A minibinder against the PqqA peptide chaperone

We start with a 78-residue minibinder, modelled against the PqqA peptide chaperone from Campylobacterales. Its first helix lies on the target's helices, a short strand pairs with a target strand, and its second and third helices reach across the target's sheet and an adjoining loop. Every structure and outcome here is computed rather than measured, so the effects are likely but unverified.

The target sequence: MHKEKLIAVNNHFQLQFEKAQDCFVLLYPEGMVQLNQSAGEIMNQCDGTKNFNQIVETLEKKFDMSGLEKDVEAFFTEAFERKWVNYVD

The starting binder: SREELERQMRGGEDPVEGGSPLGEDIAPENVERMSEEELERSYRALERVRPKYPPEYRERFERVFRRLEELLEERRRR

Structure prediction before any mutation:
Amino acid sequence: MHKEKLIAVNNHFQLQFEKAQDCFVLLYPEGMVQLNQSAGEIMNQCDGTKNFNQIVETLEKKFDMSGLEKDVEAFFTEAFERKWVNYVD
Amino acid sequence: SREELERQMRGGEDPVEGGSPLGEDIAPENVERMSEEELERSYRALERVRPKYPPEYRERFERVFRRLEELLEERRRR
Repeated sequence: MHKEKLIAVNNHFQLQFEKAQDCFVLLYPEGMVQLNQSAGEIMNQCDGTKNFNQIVETLEKKFDMSGLEKDVEAFFTEAFERKWVNYVD
Repeated sequence: SREELERQMRGGEDPVEGGSPLGEDIAPENVERMSEEELERSYRALERVRPKYPPEYRERFERVFRRLEELLEERRRR
């Protein structure tokens, strides 16, 4: 994982917030992923303007939490494998 | 909420049943393997998103939605 590179949602997917269900959904041509809350909040930060460390910092500030690095790293391990996100270069 | 996020981010319990730790993927291949409970849950989720789905994805979305209806109808007839 390249923690210094900017991260964005892969253009194959479209992230939307579904107000009626109070959750983020990840839309793609063949279907939809209904994200759990933590996955949705992390994906919402993946707009191509932040690297891993900045995303962790943003989430820690937003939710008044600390020590999220391990959890966010575990999420991105899976998200990159599933190609939900990519590096912006 | 903050409390729910803390539970999901730091929970020591992995979901044993009912979905992946990241969420539920509703796709043509997956609906064929779903339980009746999963089908009902997925149908309601898609129903809520249906009016807001991007037009370029609509044909494929409707295919999954119709398949869920078919599977639910088949299981209710048993």

In the binder's first helix, Leu5, Gln8 and Met9 gather around target Gln37 and Ser38. Binder Glu24 and Ile26 make backbone hydrogen bonds with target Gln34 and Met32, and binder Tyr53 and Tyr57 rest against target Leu27. We make each mutant from the best binder so far, which we call the template, and compare it with that template.

We begin with methionine in place of Glu4, asparagine in place of Glu24 and histidine in place of Lys52. Predicted affinity hardly moves, and we keep the template. Asn24 preserves the backbone pairing with target Gln34 and adds a hydrogen bond to it. Meanwhile, Met4 only grazes target Gln37, and His52 trades a salt bridge to target Glu18 for a hydrogen bond. Small gains and losses may cancel.

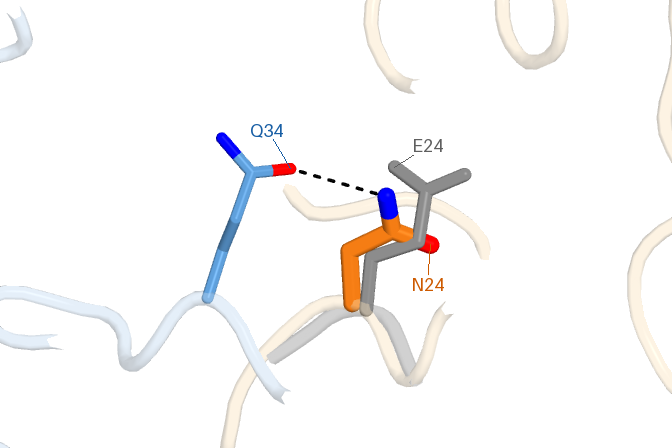
Asparagine in place of Glu24 beside target Gln34, with the old side chain gray, the new one orange and the target's residues blue. The close-ups each come from a single predicted structure, whose polar contacts are dashed; only those that persist from model to model count as bonds in the text.

With lysine in place of Arg2, the mutant comes out level in the prediction and is set aside. Arginine hydrogen-bonds to the backbone of target Phe63 and Asp64. Lysine keeps the bond to Asp64, forms a salt bridge with it and leans on target Met65, so either long, positive side chain seems to serve.

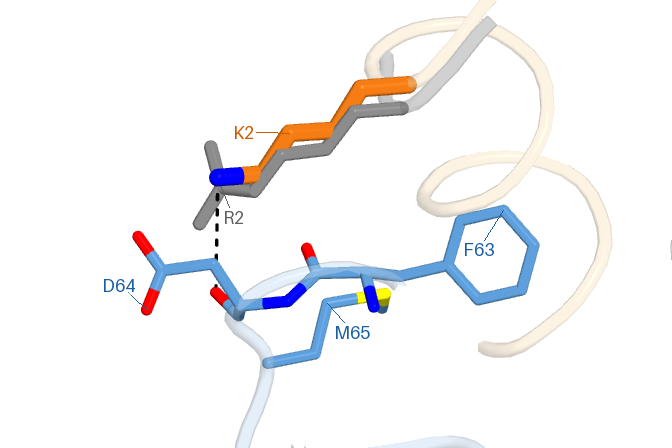
Lysine in place of Arg2, with target Phe63, Asp64 and Met65.

Asparagine in place of Asp25 leaves predicted affinity about the same, and the template stands. Both side chains hydrogen-bond to target Tyr28 and touch target Val33, which suggests that these contacts do not need the negative charge.

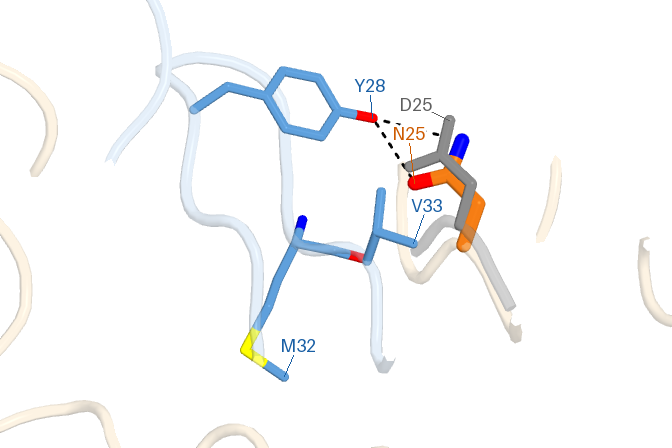
Asparagine in place of Asp25, with target Tyr28, Met32 and Val33.

Now take aspartate in place of Ser20, tryptophan in place of Leu22 and serine in place of Val64. This mutant comes out far ahead in the prediction and becomes the template. Where valine only brushes target Glu30, the small, polar Ser64 sits against it and hydrogen-bonds to its backbone. Elsewhere in the binder, Arg10 gains a salt bridge to target Asp71, Pro54 meets target Gln14, and Phe61 makes a backbone hydrogen bond with target Pro29.

Curiously, neither Asp20 nor Trp22 holds a steady contact in this model, although Leu22 had a backbone bond to target Asn36 and lay against target Phe75, Glu78, Arg82 and Trp84. The scattered gains suggest that the binder settles differently as a whole, and we cannot credit any one substitution.

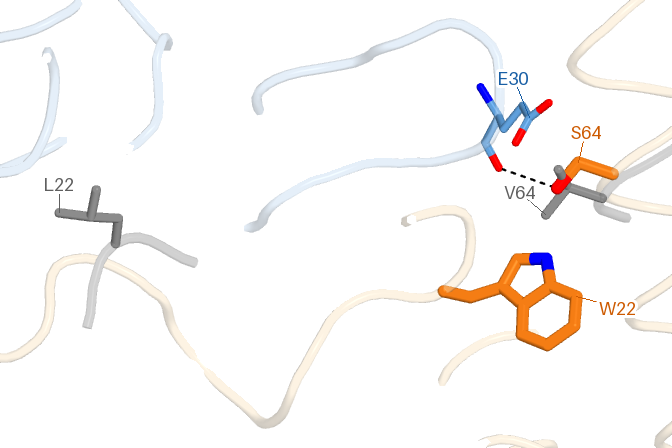
Tryptophan in place of Leu22 and serine in place of Val64, with target Glu30 and the old binder laid onto the new pose.

Next come arginine in place of Gln8, aspartate in place of Glu24 and leucine in place of Tyr53. Predicted affinity falls sharply, so none is kept. The mutant cannot be placed reliably on the target, leaving us only the template to reason from. There, Gln8 hydrogen-bonds to the backbone of target Gln37 and Ser38, Tyr53 does so to target Tyr28 and Gly31, and Glu24 has no lasting contact. Leucine's side chain cannot form such bonds and arginine may be too long for them, so either could contribute.

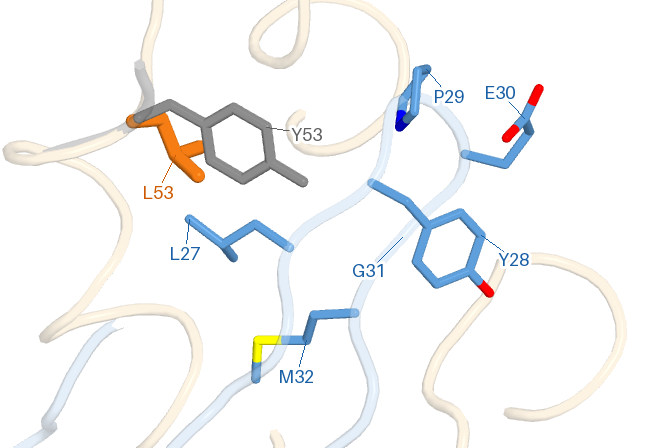
Leucine in place of Tyr53, with the target stretch from Leu27 to Met32.

With arginine in place of Lys52, predicted affinity rises, and we have a new template. The salt bridge to target Glu18 remains, while a backbone hydrogen bond to target Gln16 goes. Binder Tyr57 gains contact with target Leu27, but binder Arg10 loses its salt bridge, and binder Asp20 comes close to the like charge of target Glu78. Arginine's broad charged group may pair better with Glu18, though the contacts do not clearly explain the gain.

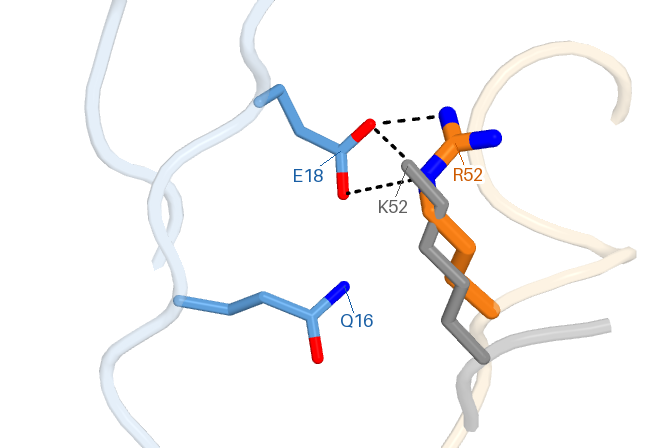
Arginine in place of Lys52, with target Gln16 and Glu18.

The next mutant has asparagine in place of Glu4, serine in place of Asp20 and proline in place of Ala27. It comes out ahead in the prediction, and all three substitutions enter the template. Returning to serine gives up a salt bridge to target Arg82, but replaces the likely repulsion from target Glu78 with a hydrogen bond. Binder Asp25 now pairs with that arginine and leaves target Val33, while binder Ile26 gains contact with target Gln34. Asn4 and Pro27 only skim the target, though proline may stiffen its loop. Better charge matching is a plausible reason, but it is not tested alone.

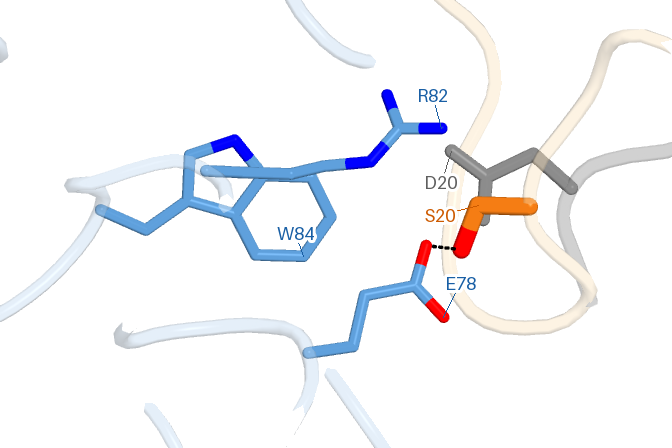
Serine in place of Asp20, with target Glu78, Arg82 and Trp84.

Consider aspartate in place of Gln8, asparagine in place of Glu24 and glutamate in place of Asp25. The prediction is essentially unchanged, and the template stays. Asp8 still bonds to the backbone of target Gln37 and Ser38, Asn24 maintains the strand pairing, and Glu25 retains the salt bridge to target Arg82. Position 25 loses its hydrogen bond to target Tyr28, and the binder's first helix loses some packing, at no evident net cost.

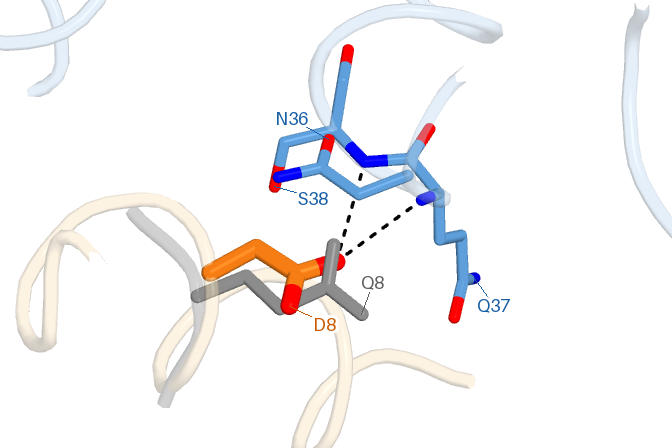
Aspartate in place of Gln8, with target Asn36, Gln37 and Ser38.

Glutamate in place of Gln8, on its own, ties with the template in the prediction and is not carried forward. It reproduces glutamine's hydrogen bonds to target Gln37 and Ser38. These residues begin a helix, where backbone NH groups are typically exposed, so an oxygen to accept a hydrogen bond may be what counts.

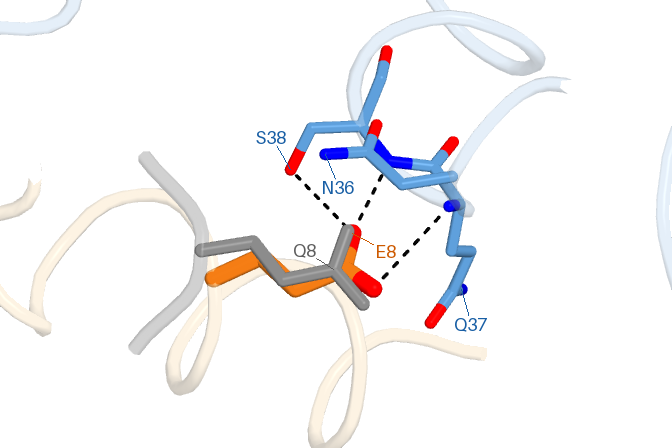
Glutamate in place of Gln8, with target Asn36, Gln37 and Ser38.

When we put methionine in place of Arg48, predicted affinity holds steady, and we keep the arginine. Methionine lies against target Gln21, which arginine scarcely reaches, but a nonpolar contact with this polar residue apparently adds little.

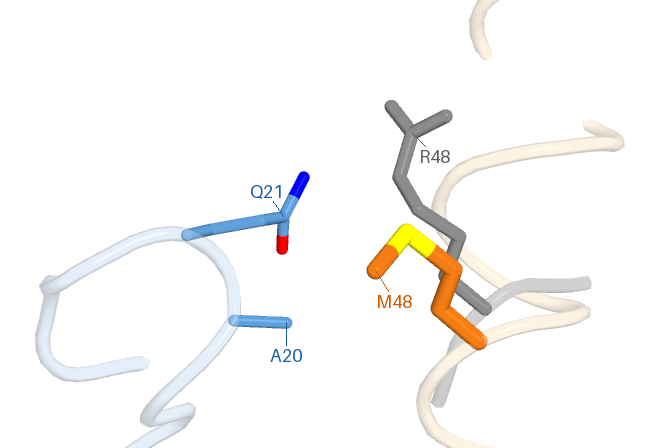
Methionine in place of Arg48, with target Ala20 and Gln21.

Now we combine phenylalanine in place of Val49, leucine in place of Tyr53 and phenylalanine in place of Tyr57. The mutant comes out far behind in the prediction and is dropped. Leu53 loses the hydrogen bonds to the backbone of target Tyr28 and Gly31, and hardly reaches target Leu27. Phe57, lacking a hydroxyl, loses the bond to the backbone of target His12 and shifts from target Tyr28 and Pro29 toward Gln14. Phe49 adds a contact with target Val25, while binder Ile26 loses one with target Gln34. The missing tyrosine bonds are a likely cause, though we cannot divide the loss among the substitutions.

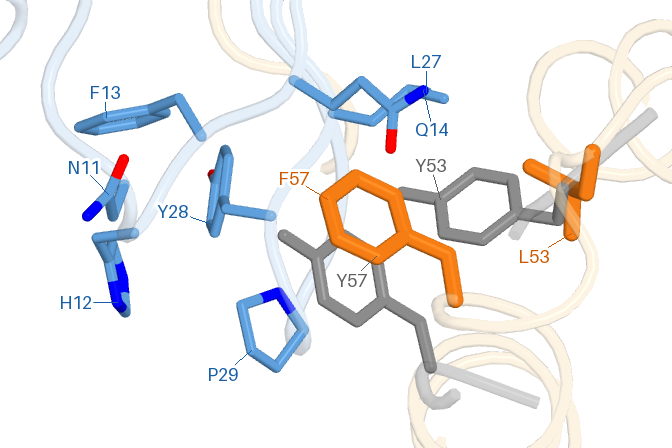
Phenylalanine in place of Tyr57 and leucine in place of Tyr53, with target residues including His12, Gln14, Leu27, Tyr28 and Pro29.

With tryptophan in place of Ile26, predicted affinity falls, so isoleucine stays. Tryptophan keeps both the backbone bond and the side-chain contact with target Met32, and hydrogen-bonds to target Gln34 where isoleucine rests against it. Binder Val49 even gains contact with target Leu27. These contacts offer no clear explanation; perhaps a compact, beta-branched residue supports the short strand better.

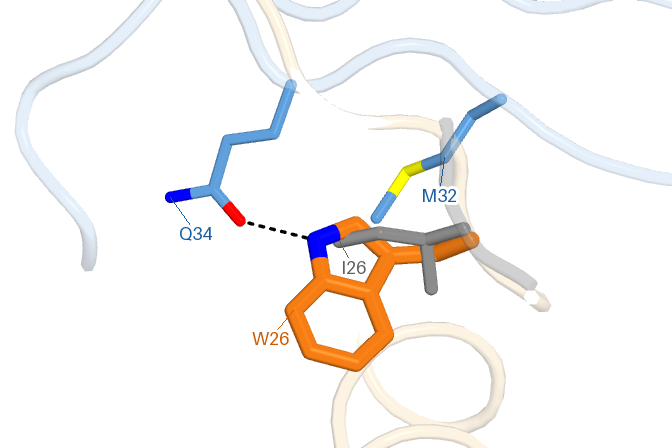
Tryptophan in place of Ile26, with target Met32 and Gln34.

Another mutant carries phenylalanine in place of Met9, leucine in place of Tyr53 and phenylalanine in place of Tyr57. Predicted affinity drops steeply, and the template is retained. The model finds no dependable arrangement for this complex. Both tyrosine hydroxyls are gone again, and a rigid ring may fit poorly where flexible Met9 lies among target Ser38, Leu68 and Asp71.

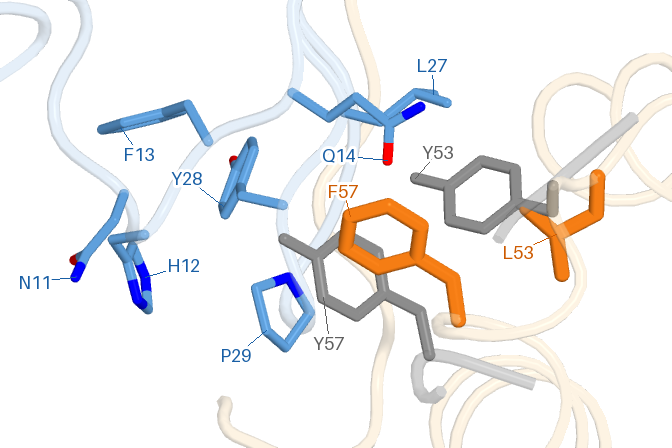
Phenylalanine in place of Tyr57 and leucine in place of Tyr53, with target Asn11 to Gln14 and Leu27 to Pro29.

Histidine in place of Arg60 comes out about even in the prediction, leaving the template as it is. Histidine still rests on target Pro29 and exchanges the salt bridge to target Glu30 for simple packing. That charge pair appears dispensable when this packing takes its place.

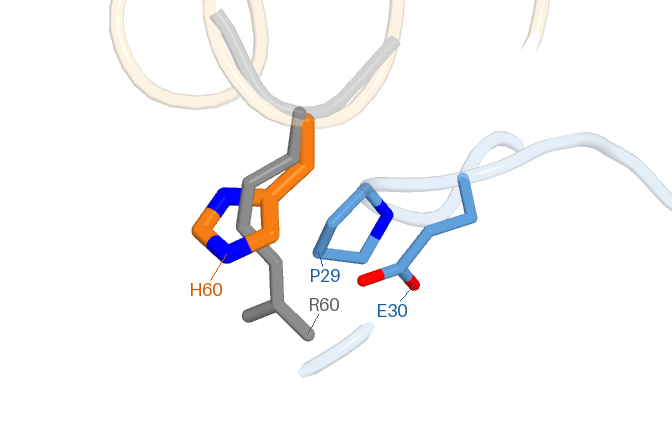
Histidine in place of Arg60, with target Pro29 and Glu30.

Next we try phenylalanine in place of Met9, leucine in place of Trp22 and phenylalanine in place of Leu46. This mutant lands far behind in the prediction, and we leave it. Its position on the target is uncertain, but look at what it alters. In the current template, Trp22 has a backbone bond to target Asn36 and nestles among target Ala39, Ala74, Phe75, Glu78 and Trp84. Leucine would probably fill less of that space, while the new rings might crowd the sites of Met9, by target Leu68, and Leu46, on target Met32. Any of these could matter.

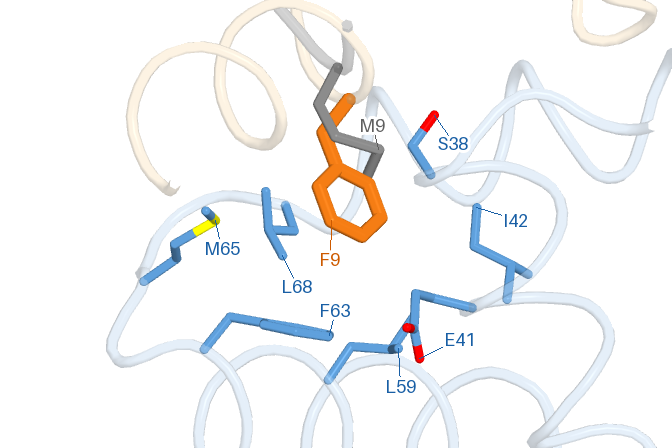
Phenylalanine in place of Met9, with target residues including Ser38, Ile42, Phe63, Met65 and Leu68.

Take leucine in place of Tyr53, phenylalanine in place of Tyr57 and tyrosine in place of Ser64. Predicted affinity falls a long way, and the template stands. Again we have no trustworthy placement to inspect. Besides removing the two original tyrosines, this mutant puts a large ring where serine bonds to the backbone of target Glu30, possibly preventing a close approach.

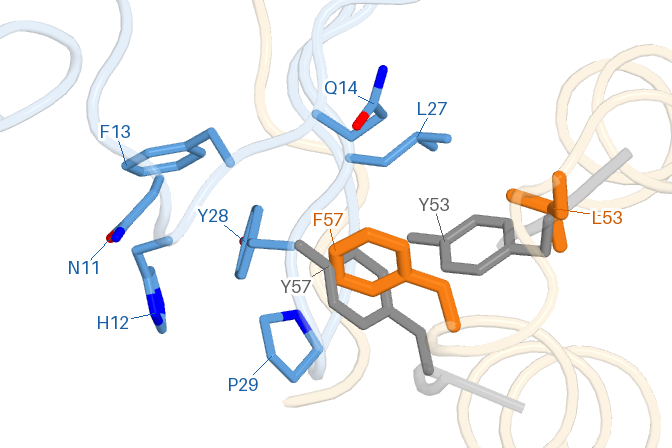
Phenylalanine in place of Tyr57 and leucine in place of Tyr53, with target residues including His12, Leu27, Tyr28 and Pro29.

Now consider lysine in place of Arg48, lysine in place of Arg60 and arginine in place of Phe61. In the prediction this mutant comes out far behind, so it is not kept. Lys48, like arginine, only grazes target Gln21, and Arg61 keeps the backbone bond to target Pro29. Lys60 loses the salt bridge to target Glu30, binder Ser64 stops packing against that residue, and binder Ser1 loses its backbone bond to target Gln37. Since histidine at position 60 gives up the same salt bridge harmlessly, that loss seems insufficient. The Phe61 ring may help hold the binder in shape, but the contacts do not establish this.

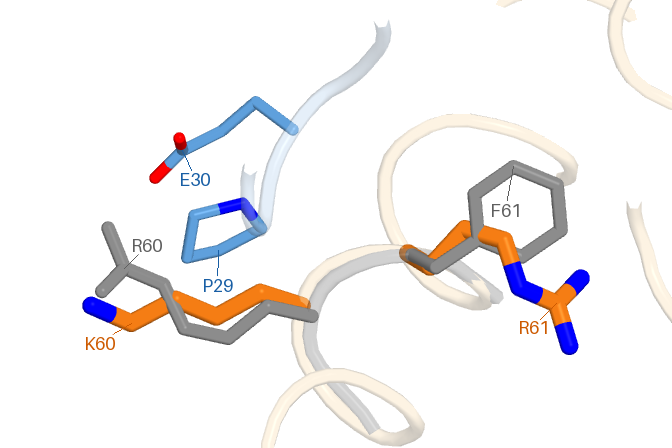
Lysine in place of Arg60 and arginine in place of Phe61, with target Pro29 and Glu30.

The best design overall is therefore the template with asparagine in place of Glu4, tryptophan in place of Leu22, proline in place of Ala27, arginine in place of Lys52 and serine in place of Val64, with position 20 back at its original serine. It comes out far ahead of the start in the prediction, and its interface is modelled with confidence.

Its sequence: SRENLERQMRGGEDPVEGGSPWGEDIPPENVERMSEEELERSYRALERVRPRYPPEYRERFERSFRRLEELLEERRRR

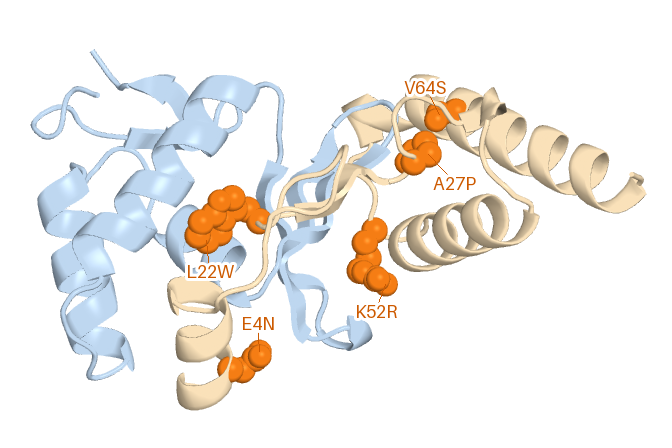
The whole final complex, with the target pale blue, the binder pale orange and the side chains that differ from the start as orange spheres.

So what does this target want from a binder? Around target Leu27 to Gly31, the predictions favor side chains that both pack and hydrogen-bond to backbone: tyrosines at binder positions 53 and 57 and a small serine at 64, with Phe61 retained nearby. Along the target's sheet, they favor backbone pairing through binder positions 24 and 26, isoleucine over tryptophan at 26, and arginine over lysine at 52, opposite target Glu18. On the target's helices, they favor a hydrogen-bond acceptor at binder position 8, flexible methionine at 9, a large aromatic at 22 and a neutral, polar residue at 20, beside target Glu78. Binder positions 2, 25, 48 and 60 each tolerate the single substitution tried there.

The predictions argue against bulk at binder position 26, and against combinations that remove Tyr53, put rings at 9, 46, 49 or 64, or put arginine at 8 or 61. The preferences at 26 and 52 rest on single substitutions, while most others are inferred from grouped changes. Among those, the most consistent warning is leucine in place of Tyr53: it is never tested alone, but every mutant carrying it comes out far behind in the prediction.